Antibody changes against a DUF2288 domain-containing protein

The target, a DUF2288 domain-containing protein from Gammaproteobacteria: MQDEHPDVRQPDLLRSKLALETALIGWRELEIHHARGCVVQVSTALDLAEVGLQLTQDNRTQFQQWLDSGAVGTVADEDAQAWHQKNTELWALVVAPWVLVQQVQKQNSPTNTRLQ

The starting antibody Fv, numbered sequentially along each chain: VH: QVQLVQSGAEVKKPGASVKVSCKASGYTFISTIIHWVRQAPGQGLEWMGYITNLLHKPSYHQNFKDRVTMTRDTSISTAYMELSRLRSDDTAVYYCAREIYTRDIGYEIAIWGQGTTVTVSS VL: DIVMSQSPSSLSASVGDRVTITCKSSQSLYDSLYNRNYLAWYQQKPGKSPKLLIYWADNRLSGVPDRFSGSGSGTDFTLTISSLQPEDFATYYCQQSLSEMTFGQGTKLEIK

In silico complex, binder last:
Amino acid sequence: MQDEHPDVRQPDLLRSKLALETALIGWRELEIHHARGCVVQVSTALDLAEVGLQLTQDNRTQFQQWLDSGAVGTVADEDAQAWHQKNTELWALVVAPWVLVQQVQKQNSPTNTRLQ
Amino acid sequence: QVQLVQSGAEVKKPGASVKVSCKASGYTFISTIIHWVRQAPGQGLEWMGYITNLLHKPSYHQNFKDRVTMTRDTSISTAYMELSRLRSDDTAVYYCAREIYTRDIGYEIAIWGQGTTVTVSS
Amino acid sequence: DIVMSQSPSSLSASVGDRVTITCKSSQSLYDSLYNRNYLAWYQQKPGKSPKLLIYWADNRLSGVPDRFSGSGSGTDFTLTISSLQPEDFATYYCQQSLSEMTFGQGTKLEIK
């Protein structure tokens, strides 16, 4: 049984879909997934939908480079604690089992879509 | 079609170690979470832990934390569980299992390996 | 640790009977991000790997007969077999996947 997204073979379509599925979510709603080790923090230097695309395509080389550079990684304890206190909103994109999160920049205004 | 194929049965003496392999086929590997579950004869299912392939991050149940090591080799799509300082009550069938993804959402274990019997006797 | 308690420990029933197995968790299994309960039901026959029947409390896995159904929310969950068949003789486990993984102790279903 193969668990592939139906759009894997059409990367431009998948990228657009992932961008539309990105939503603002408060940290407290994500804490269950953080406890499971399934939250990935993504550097604001990266495009969240592009990271989601490369994860869907099993791009092992690109992810190793991002992990080595710290552009993606776990959420640090001090960040999680601070975000808990204020229920900080983050951009969130689900690529099961993962939740990719990115801090909001003042001038960053992607399509505001709630996760469904 | 996804399958998990485990290494063969092992007979060990107390104090030894065992390393069970779990090879995954036919799907993406880095996004996968591999769980390890054991079952002693006539007993229920006991969760040992998991490894997240993407983050290289194991999480172990407290009962096994000081004796178990879970690893993976992404180049051959294989996960490993090593249990050290074996005791007779470690005699069990050891399963690897992965979560199923229904569409883009889902976190339930649905695909199990065939099991690896480990017998620990003096 | 979330503790999972199943009831009953064993059960004898006849072909055609309606069977109900319950499972209680020590804390809520609800996840507001997905609006779901992380509770699964498994069937295991002797010498075989466990087989998933129900996920997210009430979703039947593709290929599982429709006589199997799950219900419940929060801390109280039920597996129902509406018309028992001879092949349903097995041990049944509930399992939470909210935090780590915890299995109930199992319910052995014997066919009279």

All structures and outcomes here are computed rather than measured, with each effect drawn from a comparison of predicted interfaces.

1. VH Thr28 grazes target Glu4, Thr56 and Asp58. Would a mutant with serine in its place be a stronger or a weaker candidate for binding? Neither; it is predicted to be equivalent, and the starting design remains the current lead. Serine hydrogen-bonds to target Asp58 and rests against it, but VH Glu99 loses its salt bridge to target Arg36, so gain and loss may cancel.

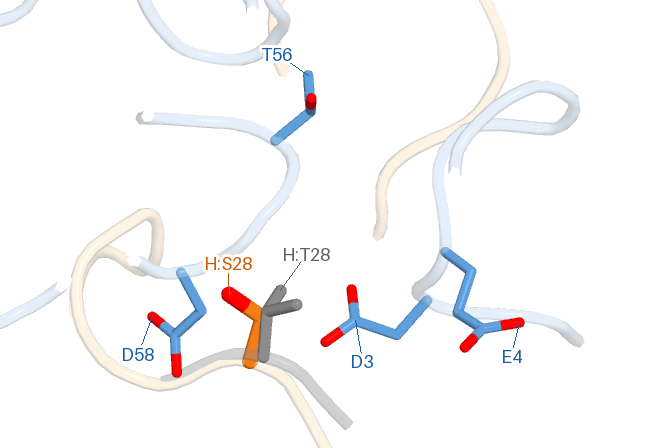
Serine (orange) in place of VH Thr28 (gray), with target Asp3, Glu4, Thr56 and Asp58 in blue. In every panel, a dashed line is a polar contact in that particular model; only those that persist from model to model count as bonds in the text.

2. VH Phe29 makes a backbone hydrogen bond to target Asp58, and VH Leu54 lies against target Leu55, Phe63 and Trp98. Is predicted binding better with glutamate in place of Phe29 and phenylalanine in place of Leu54, or not? It is worse, and both are dropped. Glutamate touches target Asp58 without the hydrogen bond, while phenylalanine trades target Leu55 for Val40 and Leu67. Repulsion between neighboring acids, an oversized ring, or both could be responsible.

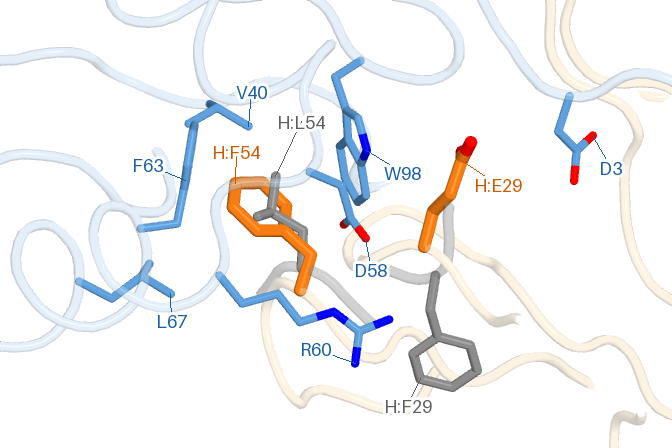
Glutamate and phenylalanine in place of VH Phe29 and Leu54, with target Val40, Asp58, Phe63, Leu67 and Trp98.

3. VH Ser31 hydrogen-bonds through its backbone to target Trp98, and VL Leu98 contacts target Ile32. Good or bad for binding: arginine in place of Ser31 and tyrosine in place of Leu98? Good, by prediction, and this mutant becomes the current lead. Arginine keeps the bond, lies along target Val95 and adds a hydrogen bond to the backbone of target Ala96. Tyrosine only brushes target Arg36, and VH Thr28 gains a hydrogen bond to target Asp3. Arginine's reach is a plausible explanation, but the two changes are not separated.

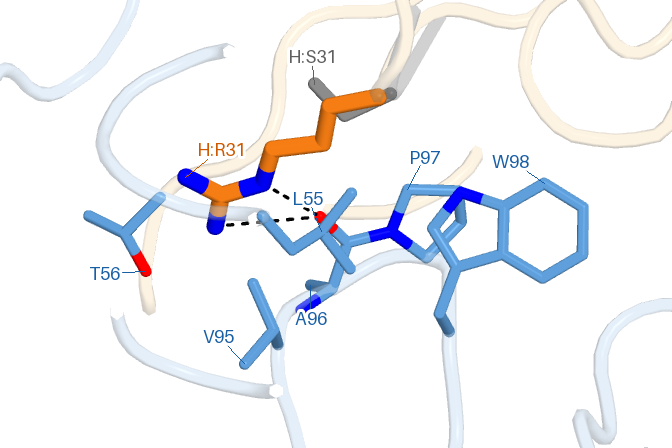
Arginine in place of VH Ser31, with target Val95, Ala96, Pro97 and Trp98.

4. VH Leu54 meets target Leu55, Phe63 and Trp98, while VH Tyr101 covers target Ala96 and Pro97. Does methionine in place of each strengthen or weaken the complex? It weakens the modelled complex, so the current lead stands. VH Met54 keeps the same partners, and VH Met101 gives up target Pro97 but forms a backbone hydrogen bond with target Glu4. With packing also gained elsewhere, the contacts do not readily explain the decline; holding flexible methionines still may carry a cost.

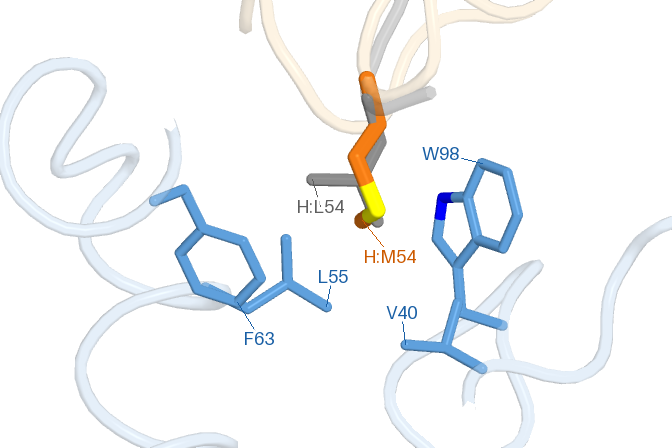
Methionine in place of VH Leu54, with target Val40, Leu55, Phe63 and Trp98.

5. VH Leu54 sits on that same hydrophobic patch, and VH Tyr107 hydrogen-bonds to target His33 and touches target Pro97. Would proline in place of Leu54, with phenylalanine in place of Tyr107, make a stronger or a weaker candidate? Far weaker, the prediction says, and neither is kept. No reliable binding arrangement emerges, so the new contacts are unknown. Proline may distort CDR-H2 by restricting its backbone, though the missing tyrosine hydroxyl could also matter.

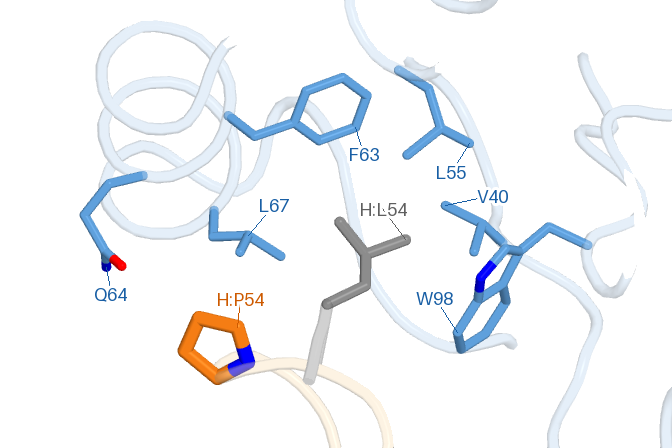
Proline in place of VH Leu54, overlaid on the earlier design's pose, with target Leu55, Phe63 and Trp98.

6. VH Ile105 has no consistent target contact, and VL Tyr38 just reaches target Arg36. Is predicted binding better with alanine in place of Ile105 and phenylalanine in place of Tyr38, or not? Better, yes, and both enter the current lead. Alanine also lacks a steady partner, but phenylalanine settles against target Arg36. VH Ile30 gains target Asn59 and takes over the backbone bond to target Trp98 from VH Arg31, which gains target Pro97; some other contacts lapse. Losing the hydroxyl may let the ring fit the arginine better, although an indirect effect of alanine is also possible.

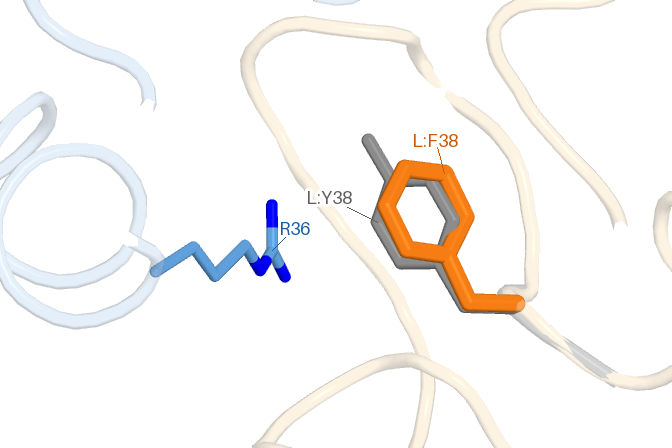
Phenylalanine in place of VL Tyr38 beside target Arg36, with the earlier binder overlaid on the mutant's pose.

7. VL Ser32 hydrogen-bonds to target Glu29. Does arginine in its place strengthen or weaken the complex? It is predicted to do neither, and serine stays. Arginine forms a salt bridge with the same glutamate, but the cost of shedding water and ordering a long side chain may offset the attraction.

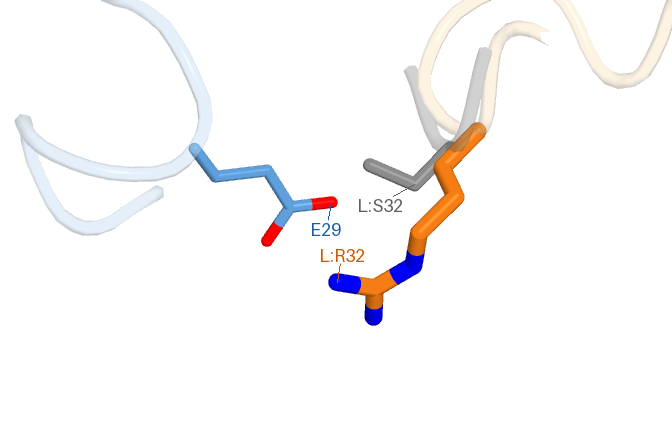
Arginine in place of VL Ser32, with target Glu29.

8. VH Ile30 nestles among target Leu55, Asp58, Asn59, Arg60 and Phe63, with backbone hydrogen bonds to target Asp58 and Trp98. Good or bad for binding: lysine in place of Ile30? Very bad, as computed, and the current lead holds. Lysine only skims target Asp3, Glu4 and Asp58, and VH Arg31 loses target Pro97. The partly hydrophobic pocket probably cannot accommodate a charged tip, and the backbone bonds go along with the packing.

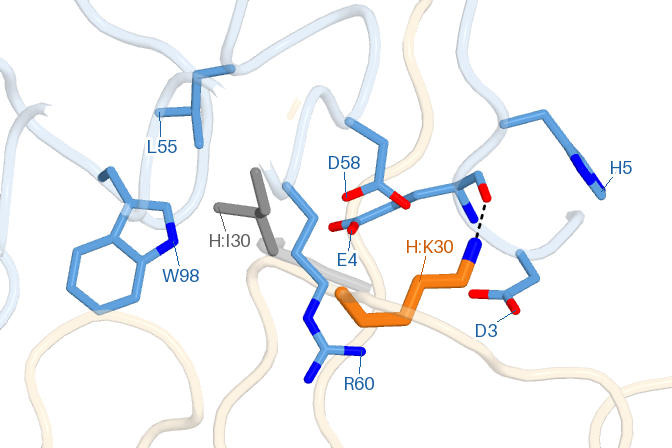
Lysine in place of VH Ile30, with target Asp3, Glu4, Leu55, Asp58, Arg60 and Trp98.

9. VL Tyr98 now leans on target Ile32 and makes a backbone hydrogen bond to target Arg36. Would valine in its place give a stronger or a weaker candidate? Neither; modelled binding is about the same, and tyrosine stays. Valine preserves both interactions, suggesting that the ring is dispensable. Elsewhere, VL Leu33 gains target Ile25 and Leu30, while VH Ile30 loses target Asn59 and VL Asp31 loses its salt bridge to target Arg36.

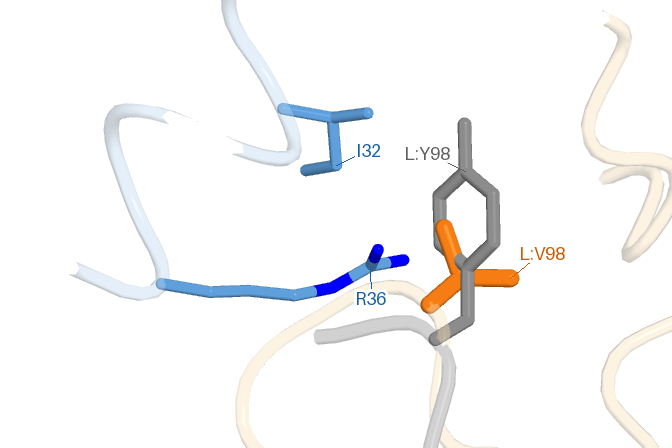
Valine in place of VL Tyr98, with target Ile32 and Arg36.

10. VH Arg103 forms a salt bridge with target Glu21 but sits near the like charge of target Lys17, and VH Tyr107 touches target Pro97. Is predicted binding better with tyrosine in place of Arg103 and glycine in place of Tyr107, or not? Not better; it is roughly unchanged, and neither is adopted. The new tyrosine contacts target His5, Lys17 and Glu21, hydrogen-bonding to the last, while glycine has no stable partner. New packing and relief of repulsion may balance the lost salt bridge and ring contact.

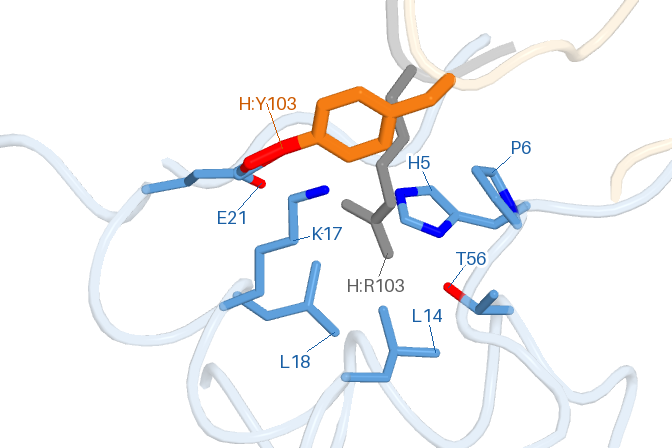
Tyrosine in place of VH Arg103, with target His5, Lys17 and Glu21.

11. VL Asp31 hydrogen-bonds to target His33 and pairs with the charge of target Arg36, while VL Tyr98 engages target Ile32 and Arg36. Do glutamine in place of Asp31 and methionine in place of Tyr98 strengthen or weaken the complex? They are predicted to weaken it and are discarded. Both positions keep their hydrogen bonds, but the salt bridge and the Ile32 contact vanish. VH Ile30 also loses target Asn59 and Trp98, and VH Arg31 loses target Pro97. Since mutant 9 sheds the same salt bridge without penalty, the combined losses are a likelier cause than charge alone.

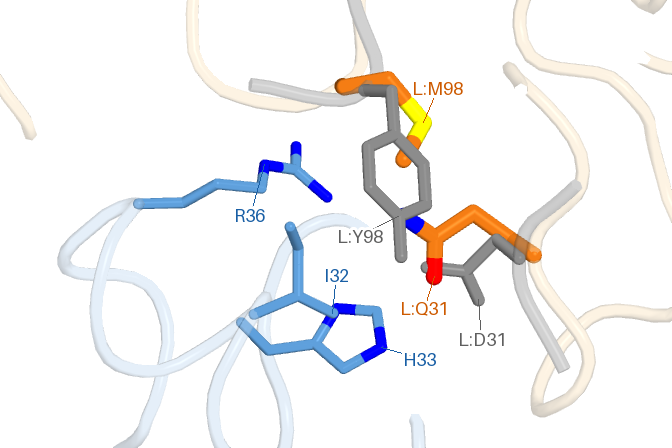
Glutamine and methionine in place of VL Asp31 and Tyr98, with target Ile32, His33 and Arg36.

12. VH Tyr101 rests on target Ala96, and VL Tyr98 meets target Ile32 and Arg36. Good or bad for binding: isoleucine in place of Tyr101 and leucine in place of Tyr98? Neither, by prediction, so the current lead is retained. Isoleucine exchanges its position's packing for a backbone bond with target Glu4, and leucine keeps only target Ile32. A salt bridge forms between VH Arg98 and target Asp3 as the one from VL Asp31 to target Arg36 breaks, perhaps an even trade overall.

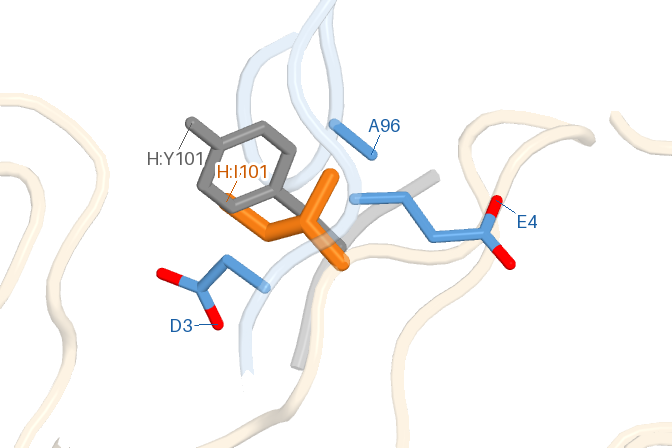
Isoleucine in place of VH Tyr101, with target Asp3, Glu4 and Ala96.

13. VH Ile30 occupies the pocket lined by target Leu55, Asp58, Asn59, Arg60 and Phe63. Does leucine in its place strengthen or weaken the complex? It strengthens the predicted complex, and this mutant becomes the current lead. Leucine has the same neighbors and backbone bonds, so the contacts do not explain the gain. Branching one carbon farther from the backbone may simply fit the pocket better.

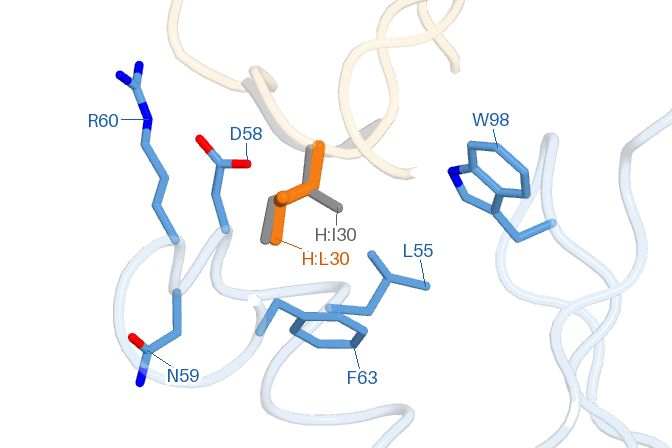
Leucine in place of VH Ile30, with target Leu55, Asp58, Asn59, Arg60, Phe63 and Trp98.

14. VH Tyr101 lies over target Ala96 and Pro97, while VH Arg103 now only grazes target Glu4, His5 and Lys17. Is predicted binding better with valine in place of Tyr101 and serine in place of Arg103, or not? Not better; it is about level, and neither is carried forward. Valine retains target Ala96, which VL Tyr34 loses, and serine makes no lasting contact. Neither large side chain appears essential.

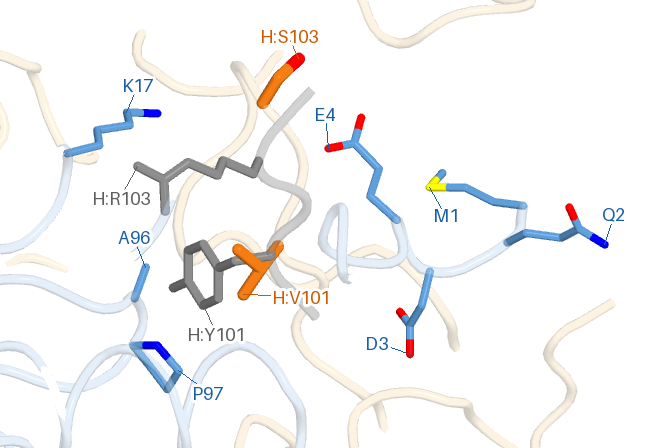
Valine and serine in place of VH Tyr101 and Arg103, with target Glu4, Lys17, Ala96 and Pro97.

The best design is mutant 13, which carries VH Leu30, Arg31 and Ala105 with VL Phe38 and Tyr98. Its interface is confidently modelled, and it is predicted to bind far better than the starting design.

Its sequence: VH: QVQLVQSGAEVKKPGASVKVSCKASGYTFLRTIIHWVRQAPGQGLEWMGYITNLLHKPSYHQNFKDRVTMTRDTSISTAYMELSRLRSDDTAVYYCAREIYTRDAGYEIAIWGQGTTVTVSS VL: DIVMSQSPSSLSASVGDRVTITCKSSQSLYDSLYNRNFLAWYQQKPGKSPKLLIYWADNRLSGVPDRFSGSGSGTDFTLTISSLQPEDFATYYCQQSYSEMTFGQGTKLEIK

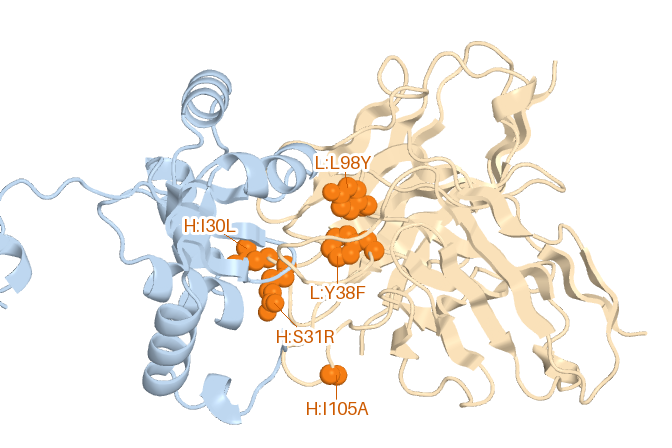
The final complex, with the target pale blue, the antibody pale orange and the changed side chains as orange spheres.

The predictions favor a branched hydrophobic residue at VH 30, leucine over isoleucine, beside target Leu55 and Phe63 and with its backbone bonded to target Asp58 and Trp98. They also favor designs with VH Arg31 along target Val95 to Pro97 and VL Phe38 against target Arg36, though each arrives with a second change. VH Leu54 is worth keeping against target Phe63 and Trp98, as is the CDR-L1 surface facing target Glu29, His33, Arg36 and Val94. VH 28, 101, 103 and 107 and VL 32 and 98 each tolerate at least one alternative, and an added hydrogen bond or salt bridge need not improve predicted binding. The clearest thing to avoid is lysine at VH 30. On the less direct evidence of paired changes, the predictions also discourage phenylalanine, methionine or proline at VH 54, glutamate at VH 29 and glutamine at VL 31.